Client: The target is a putative acyl carrier protein from Frankia: MTTDADILRQITEIVARELAVPAESLAADTDLRAIEGADSVRLLRVVARVEQTWDVELDDEDVFTVSSVSELAAVVGTALQVKAA

My starting binder is this nanobody: EVKLVESGGGLVQPGGSLRLSCAASGGTGTVLLSGWYRQTPGKQRDLVADIWINGIINYGDSVKGRFTISRDNTKNTVYLQMNSLKPEDTAVYYCARIYRIYRGGRRLIVDYWGQGTQVTVSS

Folding the sequences together gives this model.
Amino acid sequence: MTTDADILRQITEIVARELAVPAESLAADTDLRAIEGADSVRLLRVVARVEQTWDVELDDEDVFTVSSVSELAAVVGTALQVKAA
Amino acid sequence: EVKLVESGGGLVQPGGSLRLSCAASGGTGTVLLSGWYRQTPGKQRDLVADIWINGIINYGDSVKGRFTISRDNTKNTVYLQMNSLKPEDTAVYYCARIYRIYRGGRRLIVDYWGQGTQVTVSS
Repeated sequence: MTTDADILRQITEIVARELAVPAESLAADTDLRAIEGADSVRLLRVVARVEQTWDVELDDEDVFTVSSVSELAAVVGTALQVKAA
Repeated sequence: EVKLVESGGGLVQPGGSLRLSCAASGGTGTVLLSGWYRQTPGKQRDLVADIWINGIINYGDSVKGRFTISRDNTKNTVYLQMNSLKPEDTAVYYCARIYRIYRGGRRLIVDYWGQGTQVTVSS
């Protein structure tokens, strides 16, 4: 069963893997673009993994503007509600 | 199939300028991001500059104020103007493009890379 806490946890793990940082160094509000080693290619790989994990399509505007794990989780939650309808 | 071809590299004296070009051919889909990265032996690739589909541009700290990224969508080409070159700018420069495509009914984000062009700044 997918919950908001589960989405947040899984996105944190995806971000840690793609940006090569410890998951424990990430807070829900950490600015993903300010993380050492982050670049747009790695951030887009995070988006790709998120879309694959939940089988959703995120709007380009959301991709351009999301800056934290919690924001990405909210976007995924919204996309899941739309997809389920 | 996307093919990226870099050109414009070479040998230049410190303080000189070069203009790199990255022309893309083939492929379908939407280009979300185009960018330039560089790598010296034994080091990871570093961001030099990128430009998003919506026009947002980012530069690596060491090149801000000296390098300029631009694009010409009618020629499907991205440029890097490199001014005030320094010996530490010596590297292989790679262009990259990130596409949003549809394959087998699924939406994918795929990155493509060129083969690299050498830039050498030496007296």

How does it sit on the target?

Consultant: The structures and binding effects we discuss are all computed, and none is measured. Numbering is sequential along each chain, without an antibody scheme.

The binder covers a mostly helical surface. L32 and L33 in CDR1 and I98 in CDR3 gather around target L44, with framework Y37 against target D39 and V41. In CDR2, D50 and W52 hydrogen-bond to target S40, while W52, I53 and N54 meet target F64. In CDR3, I109 rests on target V47 and A48, and R100, R107 and D111 form salt bridges with target D60, E51 and R45, respectively.

Client: What does D50->T do to the binder?

Consultant: Predicted binding is reduced. Aspartate hydrogen-bonds to target S40, and the neutral, branched threonine may be a poorer partner for that hydroxyl. This is an inference, since the mutant has no reliable modelled position.

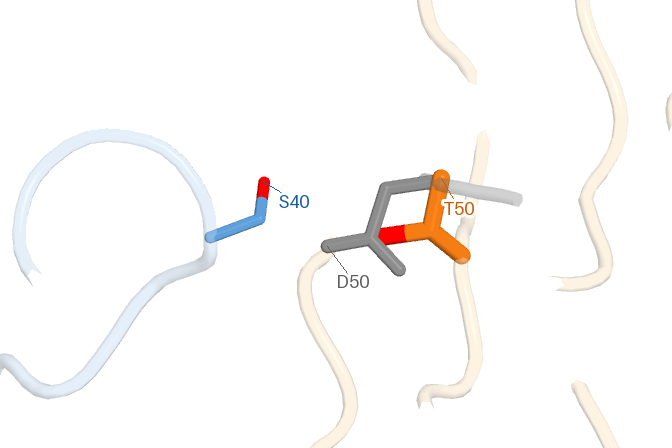
D50->T is shown beside target S40, with the old side chain gray, the new one orange and target residues blue. Here and below, any dashes link polar atoms that lie close in one sampled model; the text counts only contacts that most of the models share.

Client: What about I109->V in CDR3?

Consultant: It comes out behind the start in the prediction. Valine is one carbon smaller and may cover target V47 and A48 less well, though its placement is too uncertain to tell.

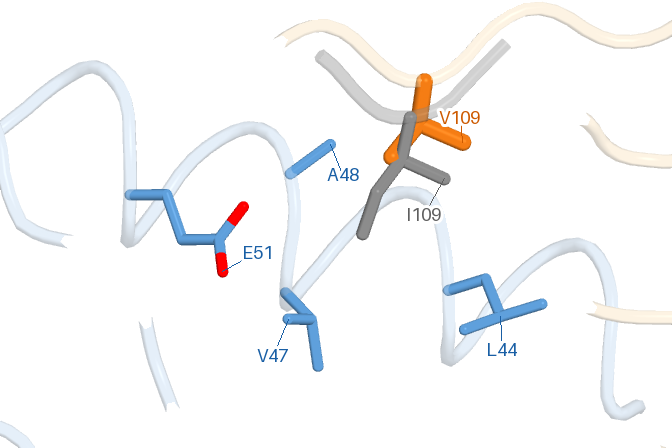
I109->V is shown with target L44, V47, A48 and E51.

Client: And L33->W in CDR1?

Consultant: That is predicted to be tolerated, without a clear gain. Tryptophan keeps leucine's contacts with target S40, V41 and L44 and adds a hydrogen bond to S40. There seems to be room for a large ring, but leucine stays.

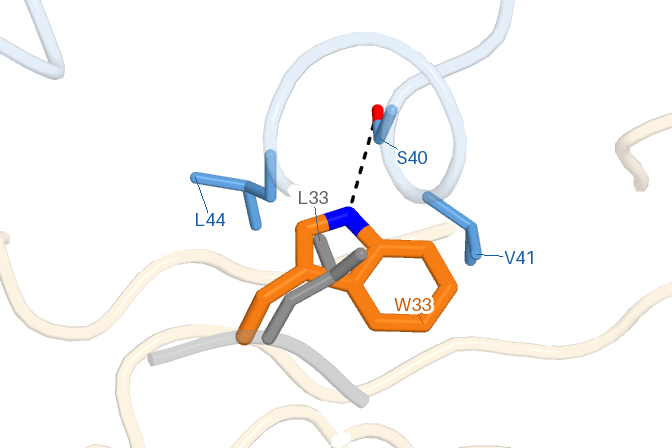
L33->W is shown with target S40, V41 and L44.

Client: How does D50->H fare?

Consultant: It is predicted to destabilize the complex. No dependable arrangement emerges, so the fate of the bond to target S40 is unknown. Histidine and threonine can both hydrogen-bond, which suggests that aspartate's charge or shape matters too.

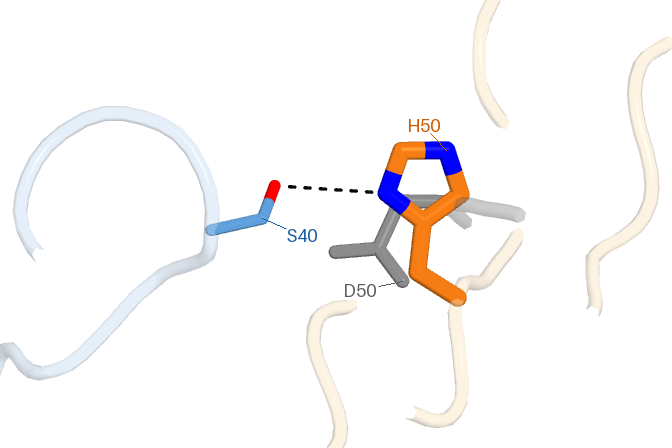
D50->H is shown beside target S40.

Client: What happens with L33->I?

Consultant: The modelled interface deteriorates, and the mutant cannot be placed with confidence. Unlike leucine and tryptophan, isoleucine branches right next to the backbone, which may hinder its fit against target S40, V41 and L44.

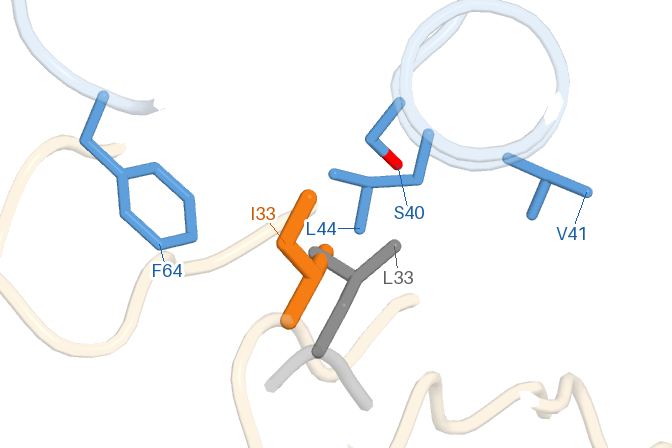
L33->I is shown with target S40, V41, L44 and F64.

Client: And I53->A in CDR2?

Consultant: Predicted binding is improved, and this mutant replaces the start as the current lead. Alanine still touches target F64, and binder L32 now reaches that ring too. Removing isoleucine's branches may let both loops settle around it.

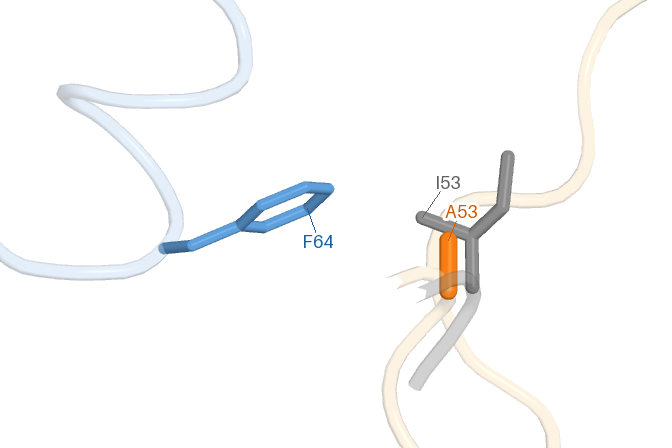
I53->A is shown beside target F64.

Client: On that background, what does I98->V do?

Consultant: It is predicted to be advantageous and is carried forward. Valine keeps this CDR3 position against target V41 and L44, while binder D111 gains a contact with V41. A smaller nonpolar group may allow its neighbours a closer approach.

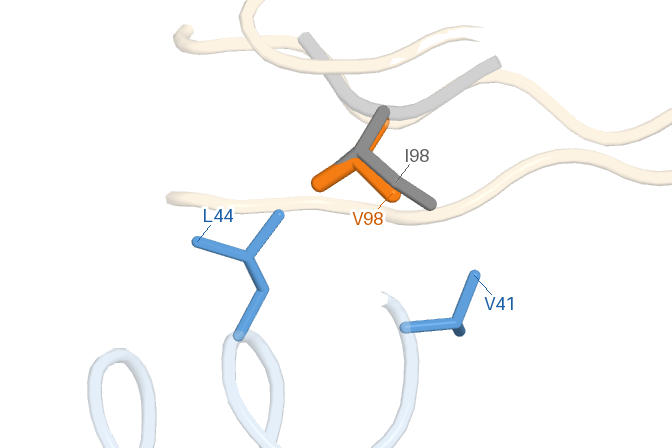
I98->V is shown with target V41 and L44.

Client: What about R107->G, also in CDR3?

Consultant: It comes out ahead in the prediction, joining A53 and V98 in the current lead. Going into this change, R107 already lacks its original salt bridge, instead lying against target E57 and bonding to it through the binder's backbone. Glycine keeps that bond, which needs no side chain. Binder Y102 gains a hydrogen bond to E57, binder R100 packs against the same residue, and binder L32 reaches target D60. The extra room or flexibility may help these contacts form.

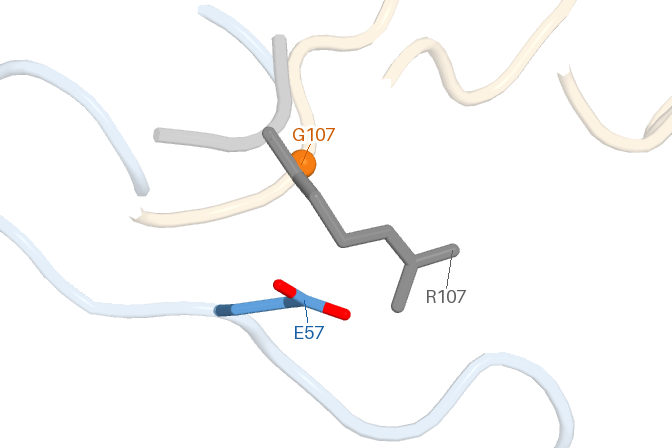
R107->G is shown beside target E57.

Client: How does R100->Y compare with that?

Consultant: Predicted binding is sharply reduced. In the current lead, this CDR3 arginine bridges target E51 and D60, lies against E57 and hydrogen-bonds to the L58 backbone. The mutant yields no trustworthy structure, but a neutral tyrosine cannot form those salt bridges, which probably explains the loss.

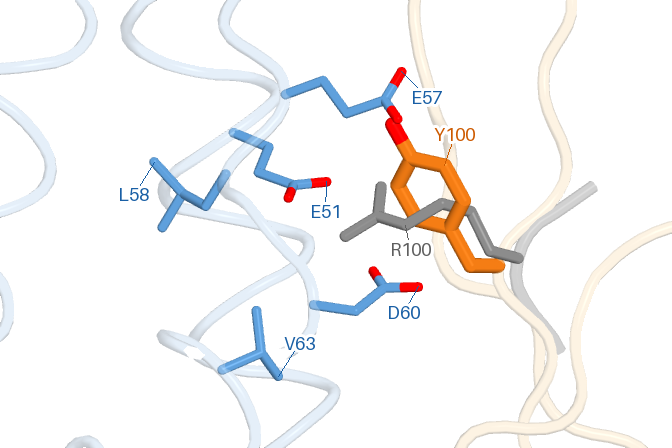
R100->Y is laid onto the earlier design's pose, with target E51, E57, L58, D60 and V63.

Client: And R106->W, further along the loop?

Consultant: This change is predicted to be damaging. Arginine runs along target loop residues D55, V56 and E57 and pairs with the charge of D55. Tryptophan keeps only packing against D55, and binder Y102 stops packing against E57. This acidic stretch seems to suit a flexible, positive side chain.

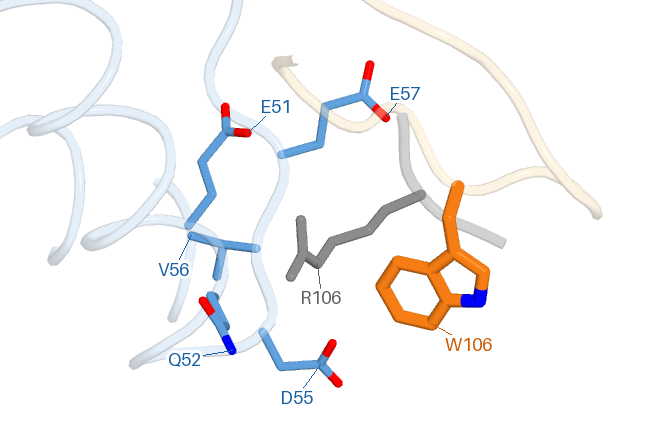
R106->W is shown with target E51, Q52, D55, V56 and E57.

Client: What does D111->E do?

Consultant: Predicted binding is essentially unchanged, so aspartate stays. The longer acid keeps CDR3's salt bridge to target R45 but gives up the contact with target V41. In the binder's framework, Y37 gains a hydrogen bond to target D39 and L47 touches it, perhaps balancing the loss.

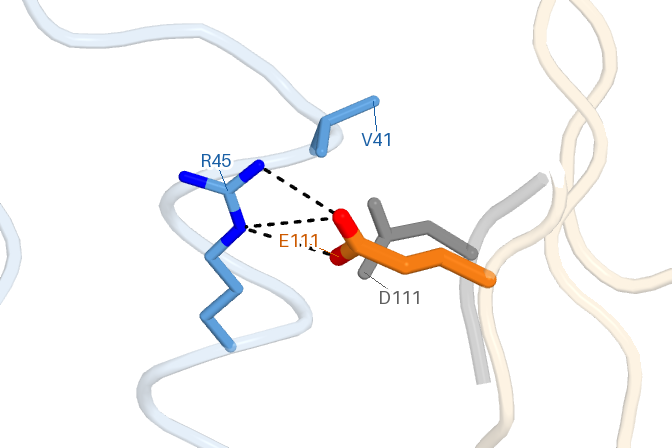
D111->E is shown with target V41 and R45.

Client: Back in CDR2, what about A53->Y?

Consultant: It comes out about level in the prediction, and alanine is retained. Tyrosine touches target D60 as well as F64. Binder I56 gains contact with F64 as binder L32 loses it, binder V98 touches target V41, and binder R45 forms a salt bridge with target D39. Since a large ring fits, small size alone is unlikely to explain alanine's predicted advantage over isoleucine.

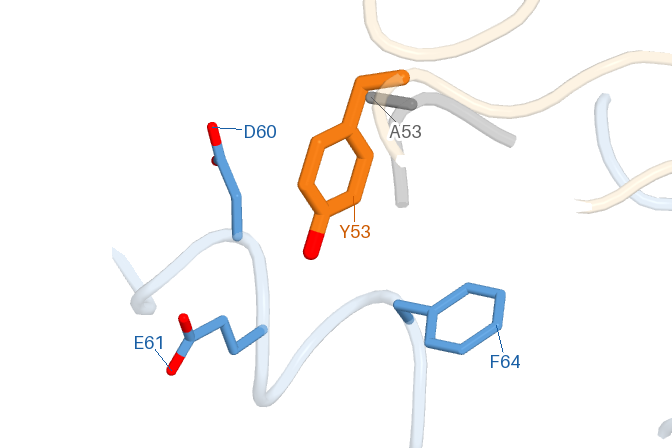
A53->Y is shown with target D60, E61 and F64.

Client: How about L33->M?

Consultant: Methionine is predicted to be tolerated, though it does not displace the current lead. Like leucine, it meets target S40, V41 and L44. Around S40, binder W52 loses its hydrogen bond, Y37 gains one and D50 adds packing. This fits the idea that position 33 accepts varied hydrophobic side chains without a branch next to the backbone.

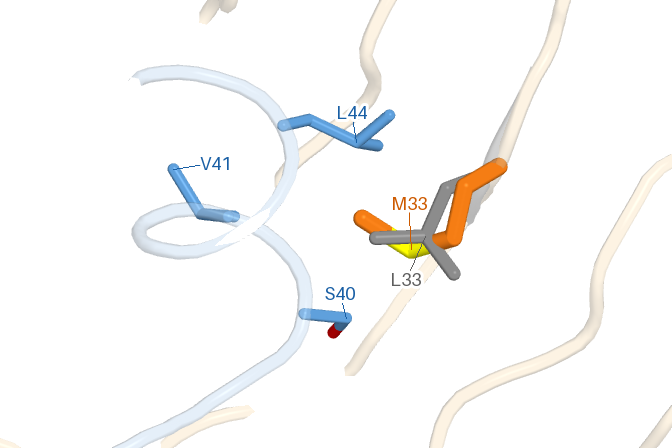
L33->M is shown with target S40, V41 and L44.

Client: And I101->V?

Consultant: The prediction shows no real difference, and isoleucine remains. Neither residue makes lasting contact with the target from this CDR3 position, which plausibly explains why.

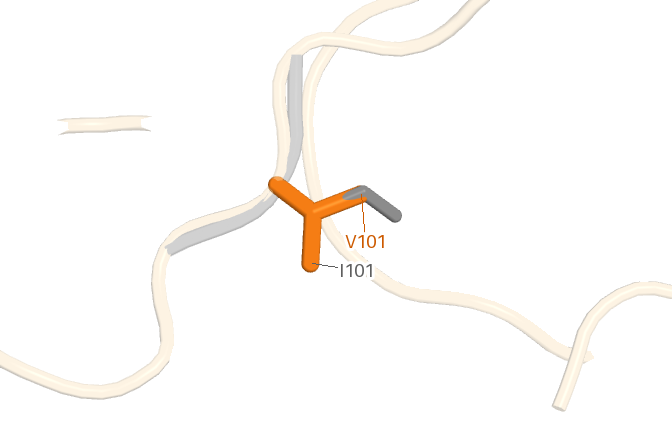
I101->V is shown with no target residue close enough to be drawn.

Client: What happens with V98->L?

Consultant: The modelled interface deteriorates. In the current lead, valine touches only target L44. Leucine reaches target V41 too, but binder D111 loses its own contact there. With isoleucine also behind valine, the larger side chains may crowd this spot.

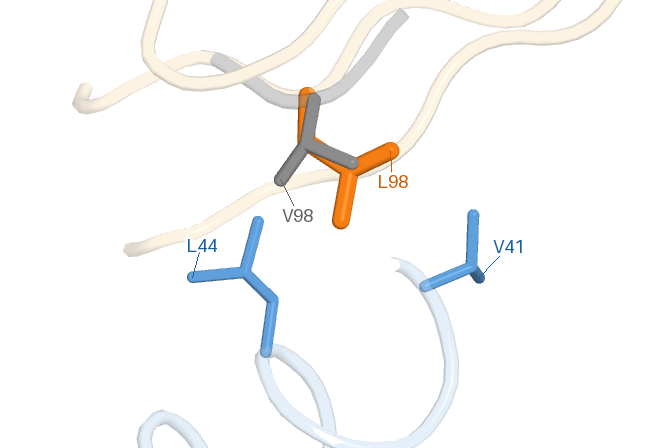
V98->L is shown with target V41 and L44.

Client: What about I109->Y?

Consultant: It is predicted to destabilize the complex severely. Tyrosine keeps target V47 and A48 and adds L44, but packing is lost between binder L32 and target D60, binder Y102 and target E57, and binder R106 and target V56. The ring may push the surrounding loops out of place.

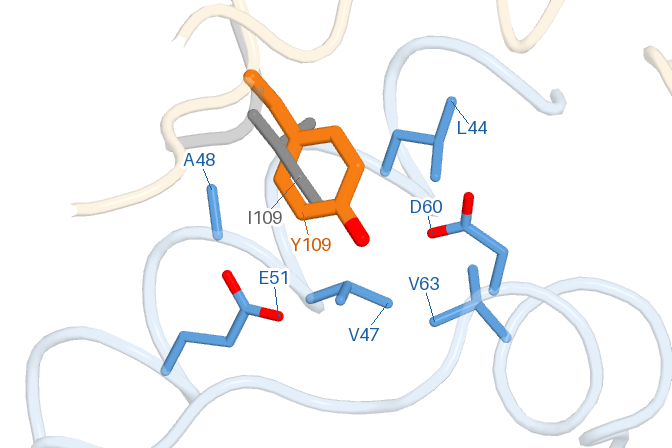
I109->Y is shown with target L44, V47, A48, E51, D60 and V63.

Client: And I109->R?

Consultant: That falls far behind the current lead in the prediction. Arginine keeps target V47, loses A48, bridges E51 and D60 and bonds to the L58 backbone. Binder Y102 and R106 again lose their packing against target E57 and V56. Binder R100 already uses those polar partners in the current lead, so a second arginine may compete with it while sacrificing a hydrophobic fit.

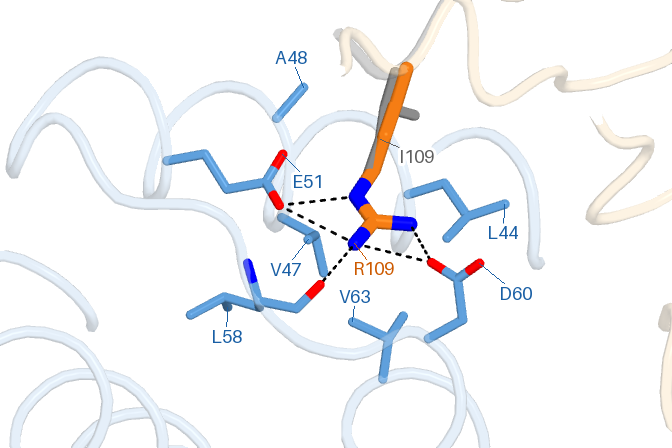
I109->R is shown with target residues including V47, A48, E51, L58 and D60.

Client: Which design ranks highest overall?

Consultant: I53->A/I98->V/R107->G comes out far ahead of the start in the prediction, with a confidently modelled interface. Its sequence is: EVKLVESGGGLVQPGGSLRLSCAASGGTGTVLLSGWYRQTPGKQRDLVADIWANGIINYGDSVKGRFTISRDNTKNTVYLQMNSLKPEDTAVYYCARVYRIYRGGRGLIVDYWGQGTQVTVSS

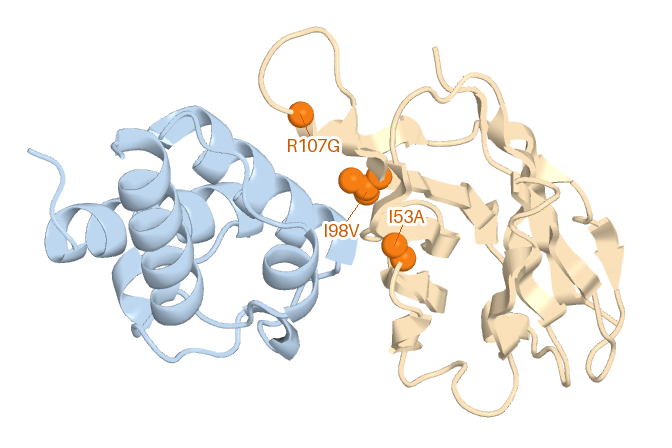
The whole final complex is shown with the target pale blue, the binder pale orange and the side chains that differ from the start as orange spheres.

Client: So what does this target want from a binder?

Consultant: The predictions favor closely fitted hydrophobic cover over target V41, L44, V47, A48 and F64. Alongside binder L32 and W52, that means valine at 98, isoleucine at 109, leucine, methionine or tryptophan at 33, and alanine or tyrosine at 53.

Around that patch, they favor binder D50 for target S40, either acid at 111 for target R45, arginine at 100 for target E51 and D60, and arginine at 106 for target D55. Glycine suits 107, where the backbone bonds to target E57 beside binder Y102.

They disfavor isoleucine at 33 or 53, threonine or histidine at 50, larger side chains at 98, and aromatics replacing R100 or R106. At 109, valine is predicted to weaken binding, and tyrosine or arginine much more so, even though both add contacts of their own.